Changing an antibody Fv against a molybdopterin synthase subunit

The target is a bacterial molybdopterin synthase sulfur carrier subunit.

Target sequence: MKLNVLLFGVTKEIIGESPQQIEIQGETVKDLRDHLLNNYSKLSGLNSLMIAVNNEYAENDLQLKESDEIALIPPVSGG

Starting Fv, numbered sequentially along each chain: VH: EVKLVESGGGLVKPGGSLKLSCTASGIDVKTTMMSWVRQIPEKRLEWVASIRRKDKLYYPDSVKGRFTISRDNVRNILYLQMSSLRSEDTALYYCARGFKLDYWGQGTLVTVSS VL: DIVMTQAAFSNPVTLGTSASISCRSTKSLLDDEGFINLYWYLQKPGQSPQLLIYQLSYRYSGVPDRFSSSGSGTDFTLRISRVEAEDVGVYYCAQAHENRFTFGGGTKLEIK

Here is the predicted structure of the unmutated complex.
């Protein structure tokens, strides 16, 4: 499935310009997270990566649609 | 474009009830966290209700048990049912979108007075 | 509940100079995953609040880069460089810990 993903902070340096089209195998937030961690090893250096879907923080079991607005929000580095 | 329009405000006596509506366009209320936030004119903002995915509901202690947030996903309307109203509930009531409250309506005024 | 405290007024500022607005929380907003759920809103006269900054330091779309925010777990500052007349209004900080929002009392920015 092809997703349109908004990138913020260090994720732009790791992944590319925002927004980014990302094609994944599967259909859940977990599938997206696994794809990102497998394809962009520098993301594993973050304590966490917050995924928001349609302006709400998303749990890993959330089903995605290609029309969803998806944002990757990295943690801040101490403020 | 996202648009939120509140309605249903008015004058009500203490102990009374009122139901507010927020008509949304440009977003689906069923897929987005939605909130009600109130403001005494030119003064403090106070969050009063949120509805999240799977109809998870959140309220501060000040309104818990008296206010109920709900939505009609077909008509794309967010509601706030208020009961047992008190004078301190007098405020301008906004609906707002998302985890970061990035769109606000213009508000509907609720006055609770004897 | 987490209380957010702001002074009601900033010192009046001259156009084109910098302003700073402070906000304090009664509890650290830094969580175990490294997120600080601090938000800044501006309410211009006669308007609804508008989002400026979310997650401590991320500017909302369309917000000029002369707005910035920094802070520790309990002390936060919104900085406005090159203040313009359109920046007049009341600035609110807010936190969103555990699906609950609390707002500061607001700080009025005045131009002199």
């Amino acid at each position: 499935m092809k997703l349109n993903v908004l990138l913020f902070g260090v994720t732009k340096e790791i992944i590319g310009e925002s927004p980014q089209q990302i094609e994944i195998q599967g259909e859940t937030v977990k599938d997206l997270r696994d794809h990102l961690l497998n394809n962009y090893s520098k993301l594993s250096g973050l304590n966490s990566l917050m995924i928001a879907v349609n302006n709400e923080y998303a749990e890993n079991d959330l089903q995605l649609k290609e029309s969803d607005e998806i944002a990757l929000i990295p943690p801040v580095s101490g403020g | 474009e996202v648009k939120l329009v509140e309605s249903g405000g008015g004058l009500v006596k203490p102990g009374g009830s009122l139901k507010l509506s927020c008509t949304a366009s440009g977003i689906d209320v069923k897929t987005t966290m939605m909130s009600w936030v109130r403001q005494i004119p030119e003064k403090r903002l106070e969050w009063v209700a949120s509805i999240r995915r799977k109809d998870k509901l959140y309220y501060p202690d000040s309104v818990k048990g008296r206010f109920t947030i709900s939505r009609d996903n077909v008509r794309n309307i967010l509601y706030l049912q208020m009961s047992s109203l008190r004078s301190e509930d007098t405020a301008l009531y906004y609906c707002a979108r998302g985890f970061k409250l990035d769109y606000w309506g213009q508000g509907t005024l609720v006055t609770v007075s004897s | 509940d987490i209380v957010m405290t702001q002074a009601a007024f900033s010192n009046p500022v001259t156009l084109g100079t910098s302003a700073s607005i402070s906000c304090r929380s009664t509890k650290s907003l830094l969580d175990d995953e490294g997120f600080i759920n601090l938000y800044w809103y501006l309410q211009k006269p006669g308007q609804s609040p508008q989002l400026l900054i979310y997650q401590l330091s991320y500017r909302y779309s369309g917000v000029p880069d002369r707005f910035s925010s920094s802070g520790s777990g309990t002390d936060f500052t919104l900085r406005i460089s090159r203040v313009e007349a359109e920046d007049v209004g009341v600035y609110y900080c807010a936190q969103a810990h555990e699906n609950r929002f609390t707002f500061g009392g607001g700080t009025k920015l005045e131009i002199k």

All structures here are computed, and every verdict on binding comes from a prediction rather than a measurement.

1. Q: Light Phe35 in CDR-L1 rests against target Ser48, Met50, Pro74 and Pro75. What does F35K do?
A: It is predicted to impair binding, so the starting Fv remains the parent sequence. No reliable pose emerges, probably because a charged lysine suits this largely nonpolar patch poorly.

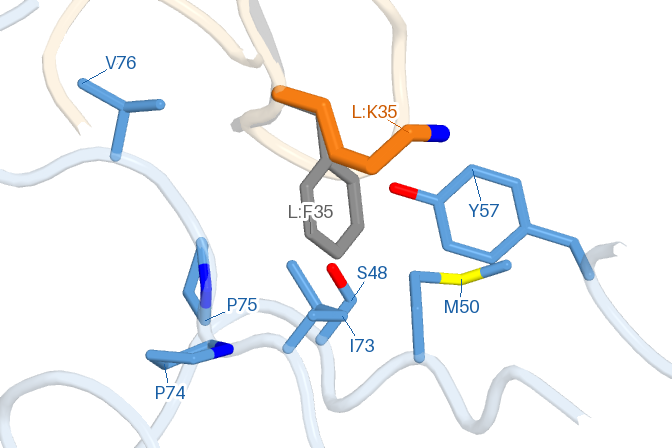
Light F35K near target Ser48, Met50, Pro74 and Pro75, with the old side chain gray, the new one orange and target residues blue. Here and below, any dashes link polar atoms that lie close in one sampled model; the text follows the consensus of the predictions, so the two can differ.

2. Q: Heavy Arg53 bonds to the target backbone and pairs with Glu56, while heavy Phe99 lies against target Ala52, Asn55, Glu56, Tyr57 and Ile73. Light Tyr54 grazes target Phe8 and Ile73, and light Tyr58 hydrogen-bonds to the target's Pro74 backbone. How does heavy R53W/F99Y with light Y54T/Y58F fare?
A: This variant is expected to be a weaker binder and is dropped. Its placement is uncertain. Losing the arginine's bonds may matter, but no single change can be blamed.

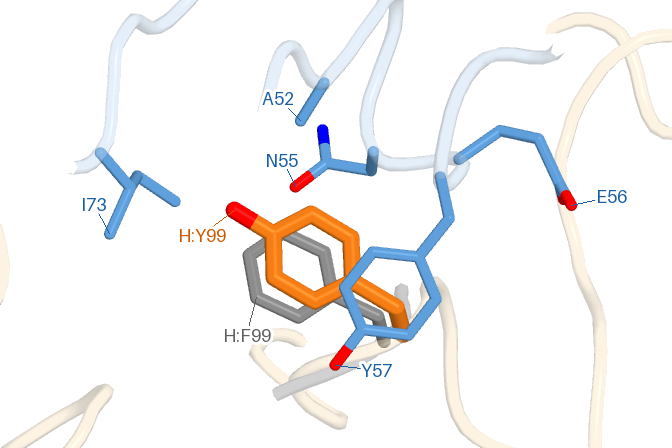
Heavy F99Y beside target Ala52, Asn55, Glu56, Tyr57 and Ile73.

3. Q: Can light F35N, which is polar but uncharged, replace the ring lying on target Met50 and the prolines?
A: The change is predicted to impair binding and is discarded. The complex again cannot be modelled with confidence, suggesting that lysine's charge was not the only problem.

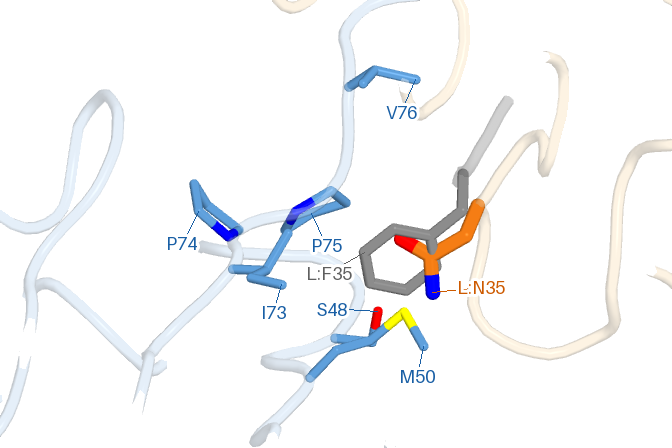
Light F35N near target Ser48, Met50, Pro74 and Pro75.

4. Q: Heavy Asp102 in CDR-H3 only brushes target Asn55. What follows from D102G?
A: Predicted binding is about the same, and the parent sequence stays. Glycine makes no lasting contact. Heavy Arg97 reaches target Asn55 and heavy Phe99 reaches Met50, while light Gly34 and Ile36 release target Val76, so gains and losses may cancel.

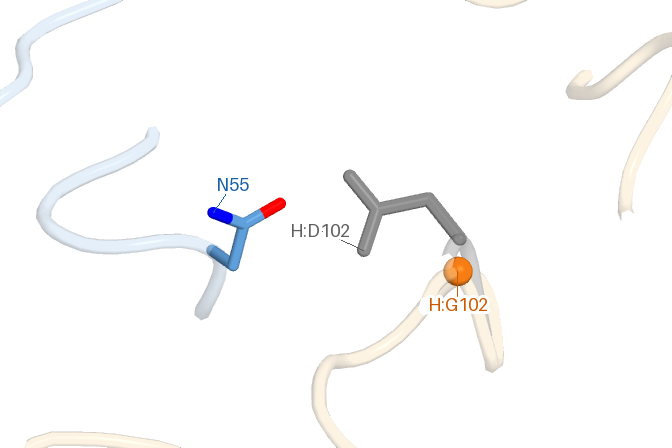
Heavy D102G beside target Asn55.

5. Q: Heavy Phe99 in CDR-H3 spans target Ala52, Asn55, Glu56, Tyr57 and Ile73, and bonds backbone to backbone with Asn55. What does F99Y do alone?
A: Binding is expected to stay much as it is, and the change is not kept. Tyrosine retains the backbone bond and the packing on target Asn55 to Tyr57, though not on Ala52 or Ile73. It seems unlikely to explain round 2 by itself.

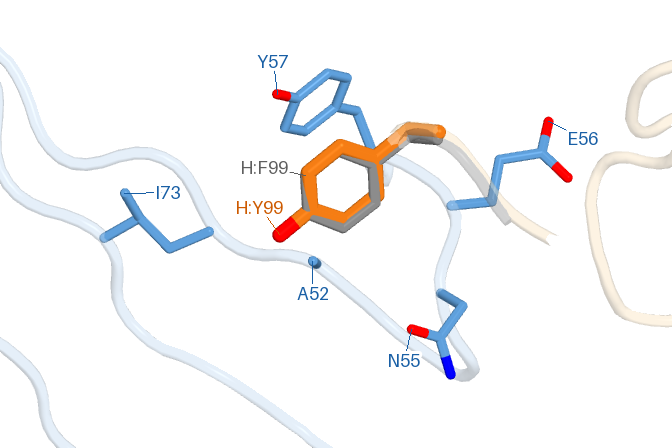
Heavy F99Y with target Ala52, Asn55, Glu56, Tyr57 and Ile73.

6. Q: Heavy Thr32 bonds to the target's Asn54 backbone, and heavy Arg53 pairs with Glu56. Heavy Lys54 and light Tyr39 skim target Asp61 and Tyr57, respectively. What about heavy T32S/R53D/K54R with light Y39F?
A: The combination is predicted to impair binding and is set aside. It yields no dependable pose. An aspartate facing target Glu56 could be repelled, although the other changes may contribute.

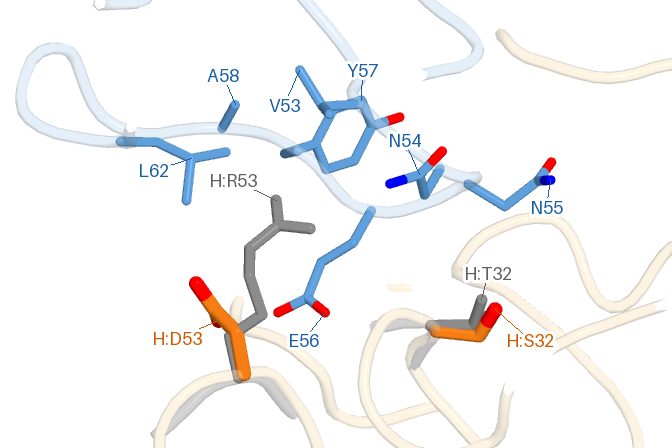
Heavy R53D/T32S, laid onto the earlier design's pose, near target Asn54, Glu56 and Tyr57.

7. Q: Heavy F99M swaps the ring against target Asn55 to Tyr57 for a flexible, nonpolar chain. How does it compare?
A: It is expected to be a weaker binder, so phenylalanine stays. The model finds no convincing placement. Since tyrosine is tolerated, a flat aromatic shape probably matters more than hydrophobicity alone.

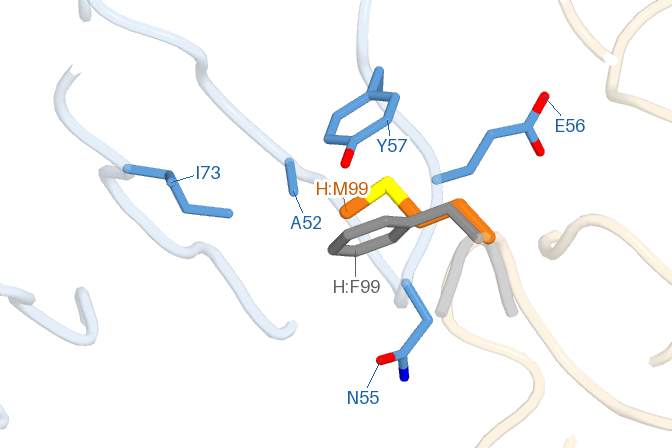
Heavy F99M among target Ala52, Asn55, Glu56, Tyr57 and Ile73.

8. Q: Heavy T32V/F99L removes the hydroxyl bonded to target Asn54 and the ring against Tyr57. What happens?
A: The pair is predicted to impair binding and goes no further. The pose is unresolved. Valine cannot make the side-chain hydrogen bond and leucine is not aromatic, so either could be responsible.

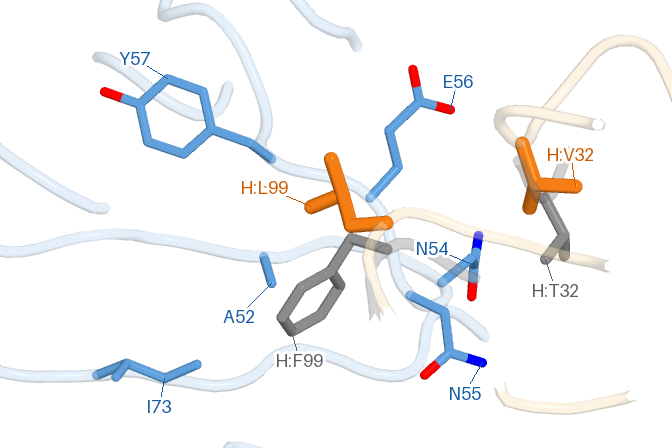
Heavy F99L/T32V near target Asn54, Asn55, Glu56 and Tyr57.

9. Q: Light Asn37 in CDR-L1 makes faint contact with target Tyr57. What is the effect of N37P?
A: Predicted binding hardly moves, and the parent sequence stands. Proline has no steady target contact, suggesting that the asparagine contributes little.

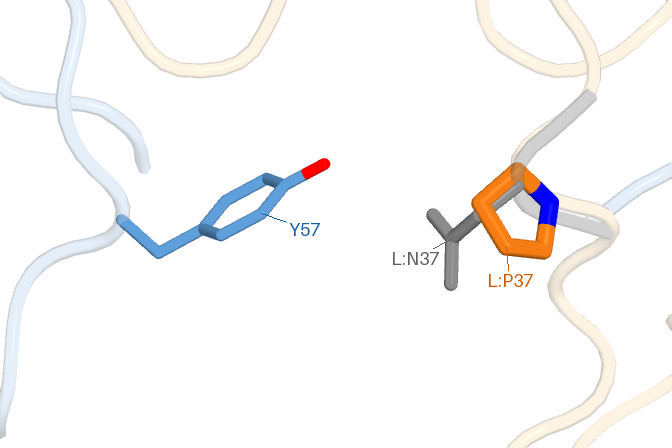
Light N37P beside target Tyr57.

10. Q: Light F35G removes the side chain covering target Ser48, Met50, Pro74 and Pro75. How does the Fv respond?
A: It is expected to be a weaker binder, and glycine is rejected. No trustworthy pose forms. Together with lysine and asparagine, this points to a need for nonpolar bulk.

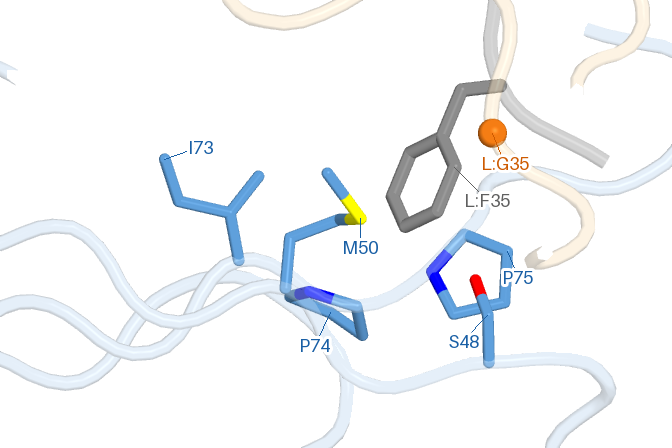
Light F35G near target Ser48, Met50, Pro74 and Pro75.

11. Q: Heavy Lys56 in CDR-H2 just reaches target Glu59. Light Glu33 in CDR-L1 leans on target Ser48 and bonds to it through the backbone. What comes of heavy K56R with light E33K?
A: The pair is predicted to improve binding and enters the parent sequence. Heavy Arg56 forms a salt bridge with target Glu59, and the light Lys33 backbone bonds to both Asn47 and Ser48. Light Phe35 and Tyr58 gain packing on target Ile73 and Val76, respectively, while light Gly34 loses its Val76 bond. Added positive charge may suit this acidic target, but the two changes are not separated.

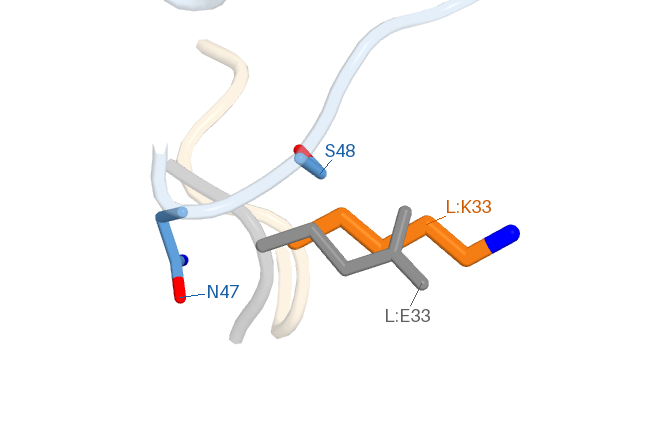
Light E33K beside target Asn47 and Ser48.

12. Q: Light Ser57 in CDR-L2 sits at the edge of target Val76. What does S57L bring?
A: The variant is expected to be a stronger binder and is carried forward. Leucine packs against the valine, a nonpolar match that likely explains the gain. Light Tyr58 leaves target Val76, and light Gly34 regains its backbone bond there.

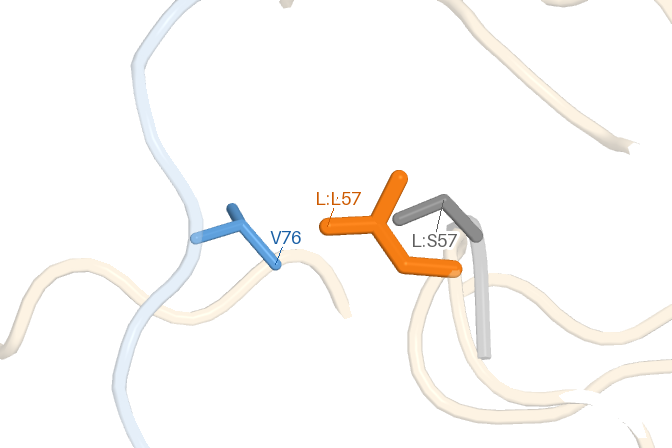
Light S57L beside target Val76.

13. Q: Light Ala96 in CDR-L3 has no steady contact with the target. Does A96E matter?
A: It is predicted to improve binding and joins the parent sequence. Glutamate only grazes target Tyr57, while light Tyr58 loses its Ile73 packing and Pro74 hydrogen bond. The contacts do not explain the gain.

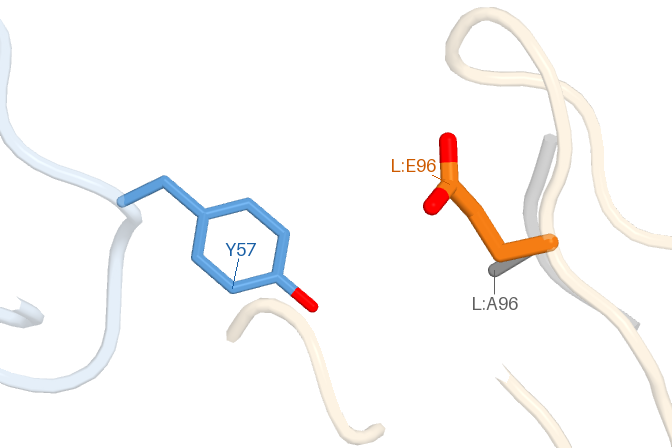
Light A96E near target Tyr57.

14. Q: Light Leu57 now lies against target Val76. What does L57D do?
A: The result is expected to be a weaker binder, so leucine remains. Aspartate loses the contact, although light Tyr58 recovers target Ile73. As with serine, a short polar side chain seems a poorer partner for valine.

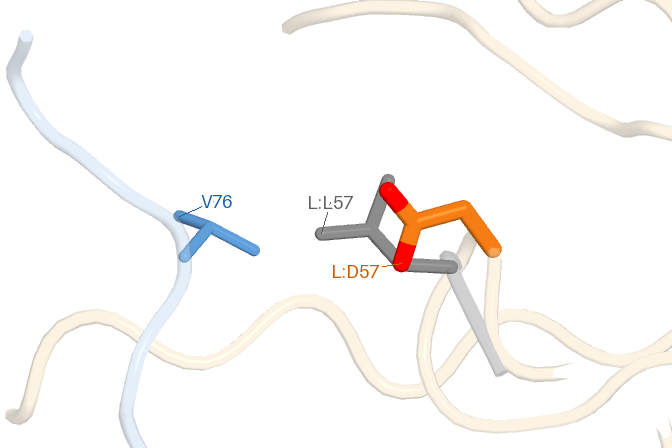
Light L57D near target Val76.

15. Q: Heavy Thr31 in CDR-H1 lightly touches target Asn54 and Glu56. How does T31E fare?
A: The change is predicted to improve binding and is adopted. Glutamate forms a salt bridge with target Lys65, which apparently outweighs the like charge of nearby target Asp68.

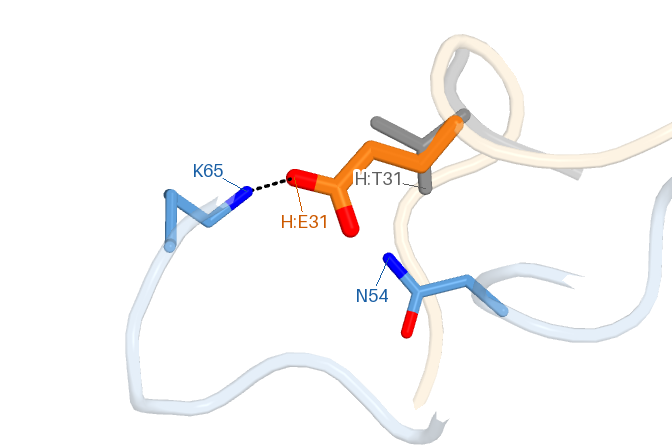
Heavy T31E with target Asn54 and Lys65.

16. Q: Heavy Asp28 in CDR-H1 makes no lasting target contact. What happens with D28N?
A: Binding is predicted to be essentially unchanged, and the parent sequence is retained. Asparagine also stays clear of the target, which probably accounts for the result.

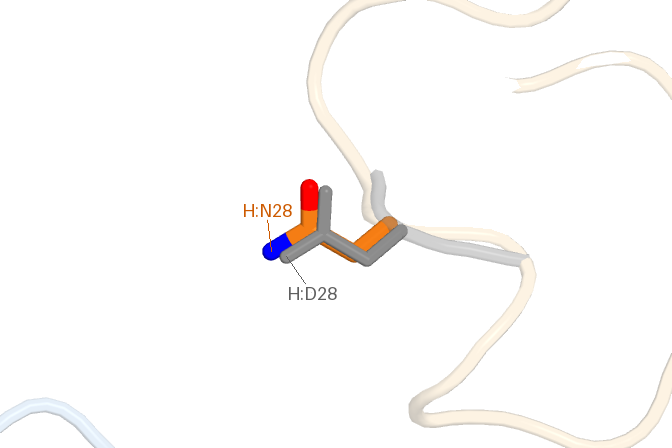
Heavy D28N, with no target residue close enough to draw.

17. Q: Heavy Asp28, heavy Leu101 and light Glu98 lack steady target contacts, and light Asn37 brushes target Tyr57. What does heavy D28N/L101F with light N37H/E98D do?
A: This variant is expected to be a stronger binder, and all its changes are kept. Light His37 hydrogen-bonds to target Tyr57, while the other new residues make no steady contact. Light Gln55 gains packing on target Ile73 as heavy Phe99 loses it. Heavy Arg52 stops packing on target Glu56, and heavy Glu31 is no longer close to Asp68. The histidine bond is a plausible contributor, but it is not tested alone.

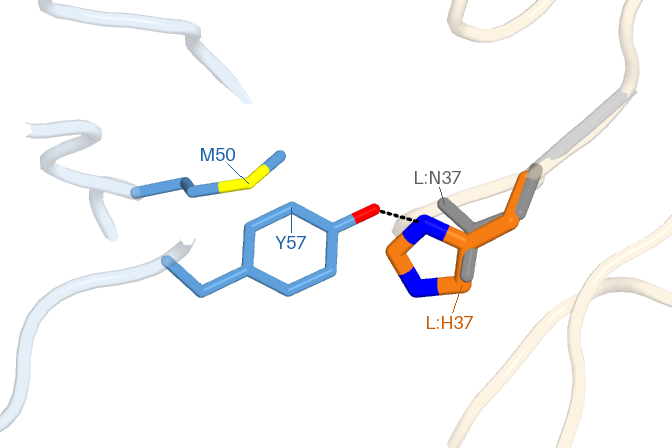
Light N37H near target Met50 and Tyr57.

The best design is the one from round 17, carrying heavy D28N/T31E/K56R/L101F and light E33K/N37H/S57L/A96E/E98D. Its interface is modelled with confidence, and it is predicted to bind far better than the starting Fv.

Final sequence: VH: EVKLVESGGGLVKPGGSLKLSCTASGINVKETMMSWVRQIPEKRLEWVASIRRKDRLYYPDSVKGRFTISRDNVRNILYLQMSSLRSEDTALYYCARGFKFDYWGQGTLVTVSS VL: DIVMTQAAFSNPVTLGTSASISCRSTKSLLDDKGFIHLYWYLQKPGQSPQLLIYQLLYRYSGVPDRFSSSGSGTDFTLRISRVEAEDVGVYYCAQEHDNRFTFGGGTKLEIK

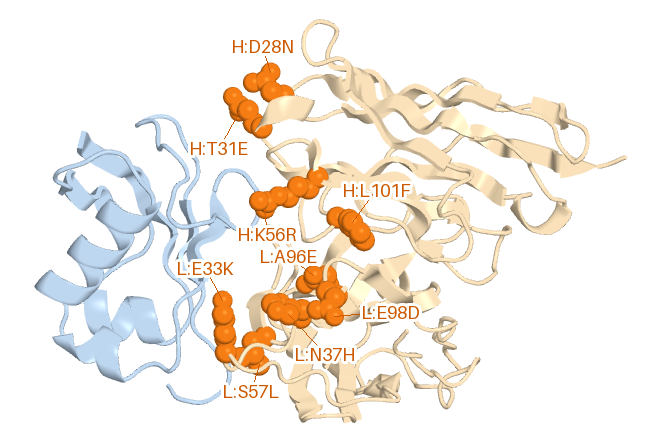
The final complex, with the target pale blue, the Fv pale orange and side chains that differ from the start as orange spheres.

So what does this target want? The predictions favor nonpolar cover from the light chain, with Phe35 over target Met50, Ile73, Pro74 and Pro75, and Leu57 against Val76. They also favor an aromatic ring at heavy 99, either phenylalanine or tyrosine, beside target Asn55 and Tyr57.

Around these, the best model matches local charges. Heavy Lys54 and Arg56 meet the target's acidic Glu59 and Asp61, and heavy Glu31 meets Lys65. Heavy Thr32 and Arg53 hydrogen-bond to the target backbone between Val53 and Tyr57, and light His37, Tyr39 and Gln55 bond to target Tyr57.

The predictions argue against small, polar or charged residues at light 35, serine or aspartate at light 57, and methionine at heavy 99. Replacing heavy Thr32 or Arg53 also looks risky, although both are changed only alongside other residues.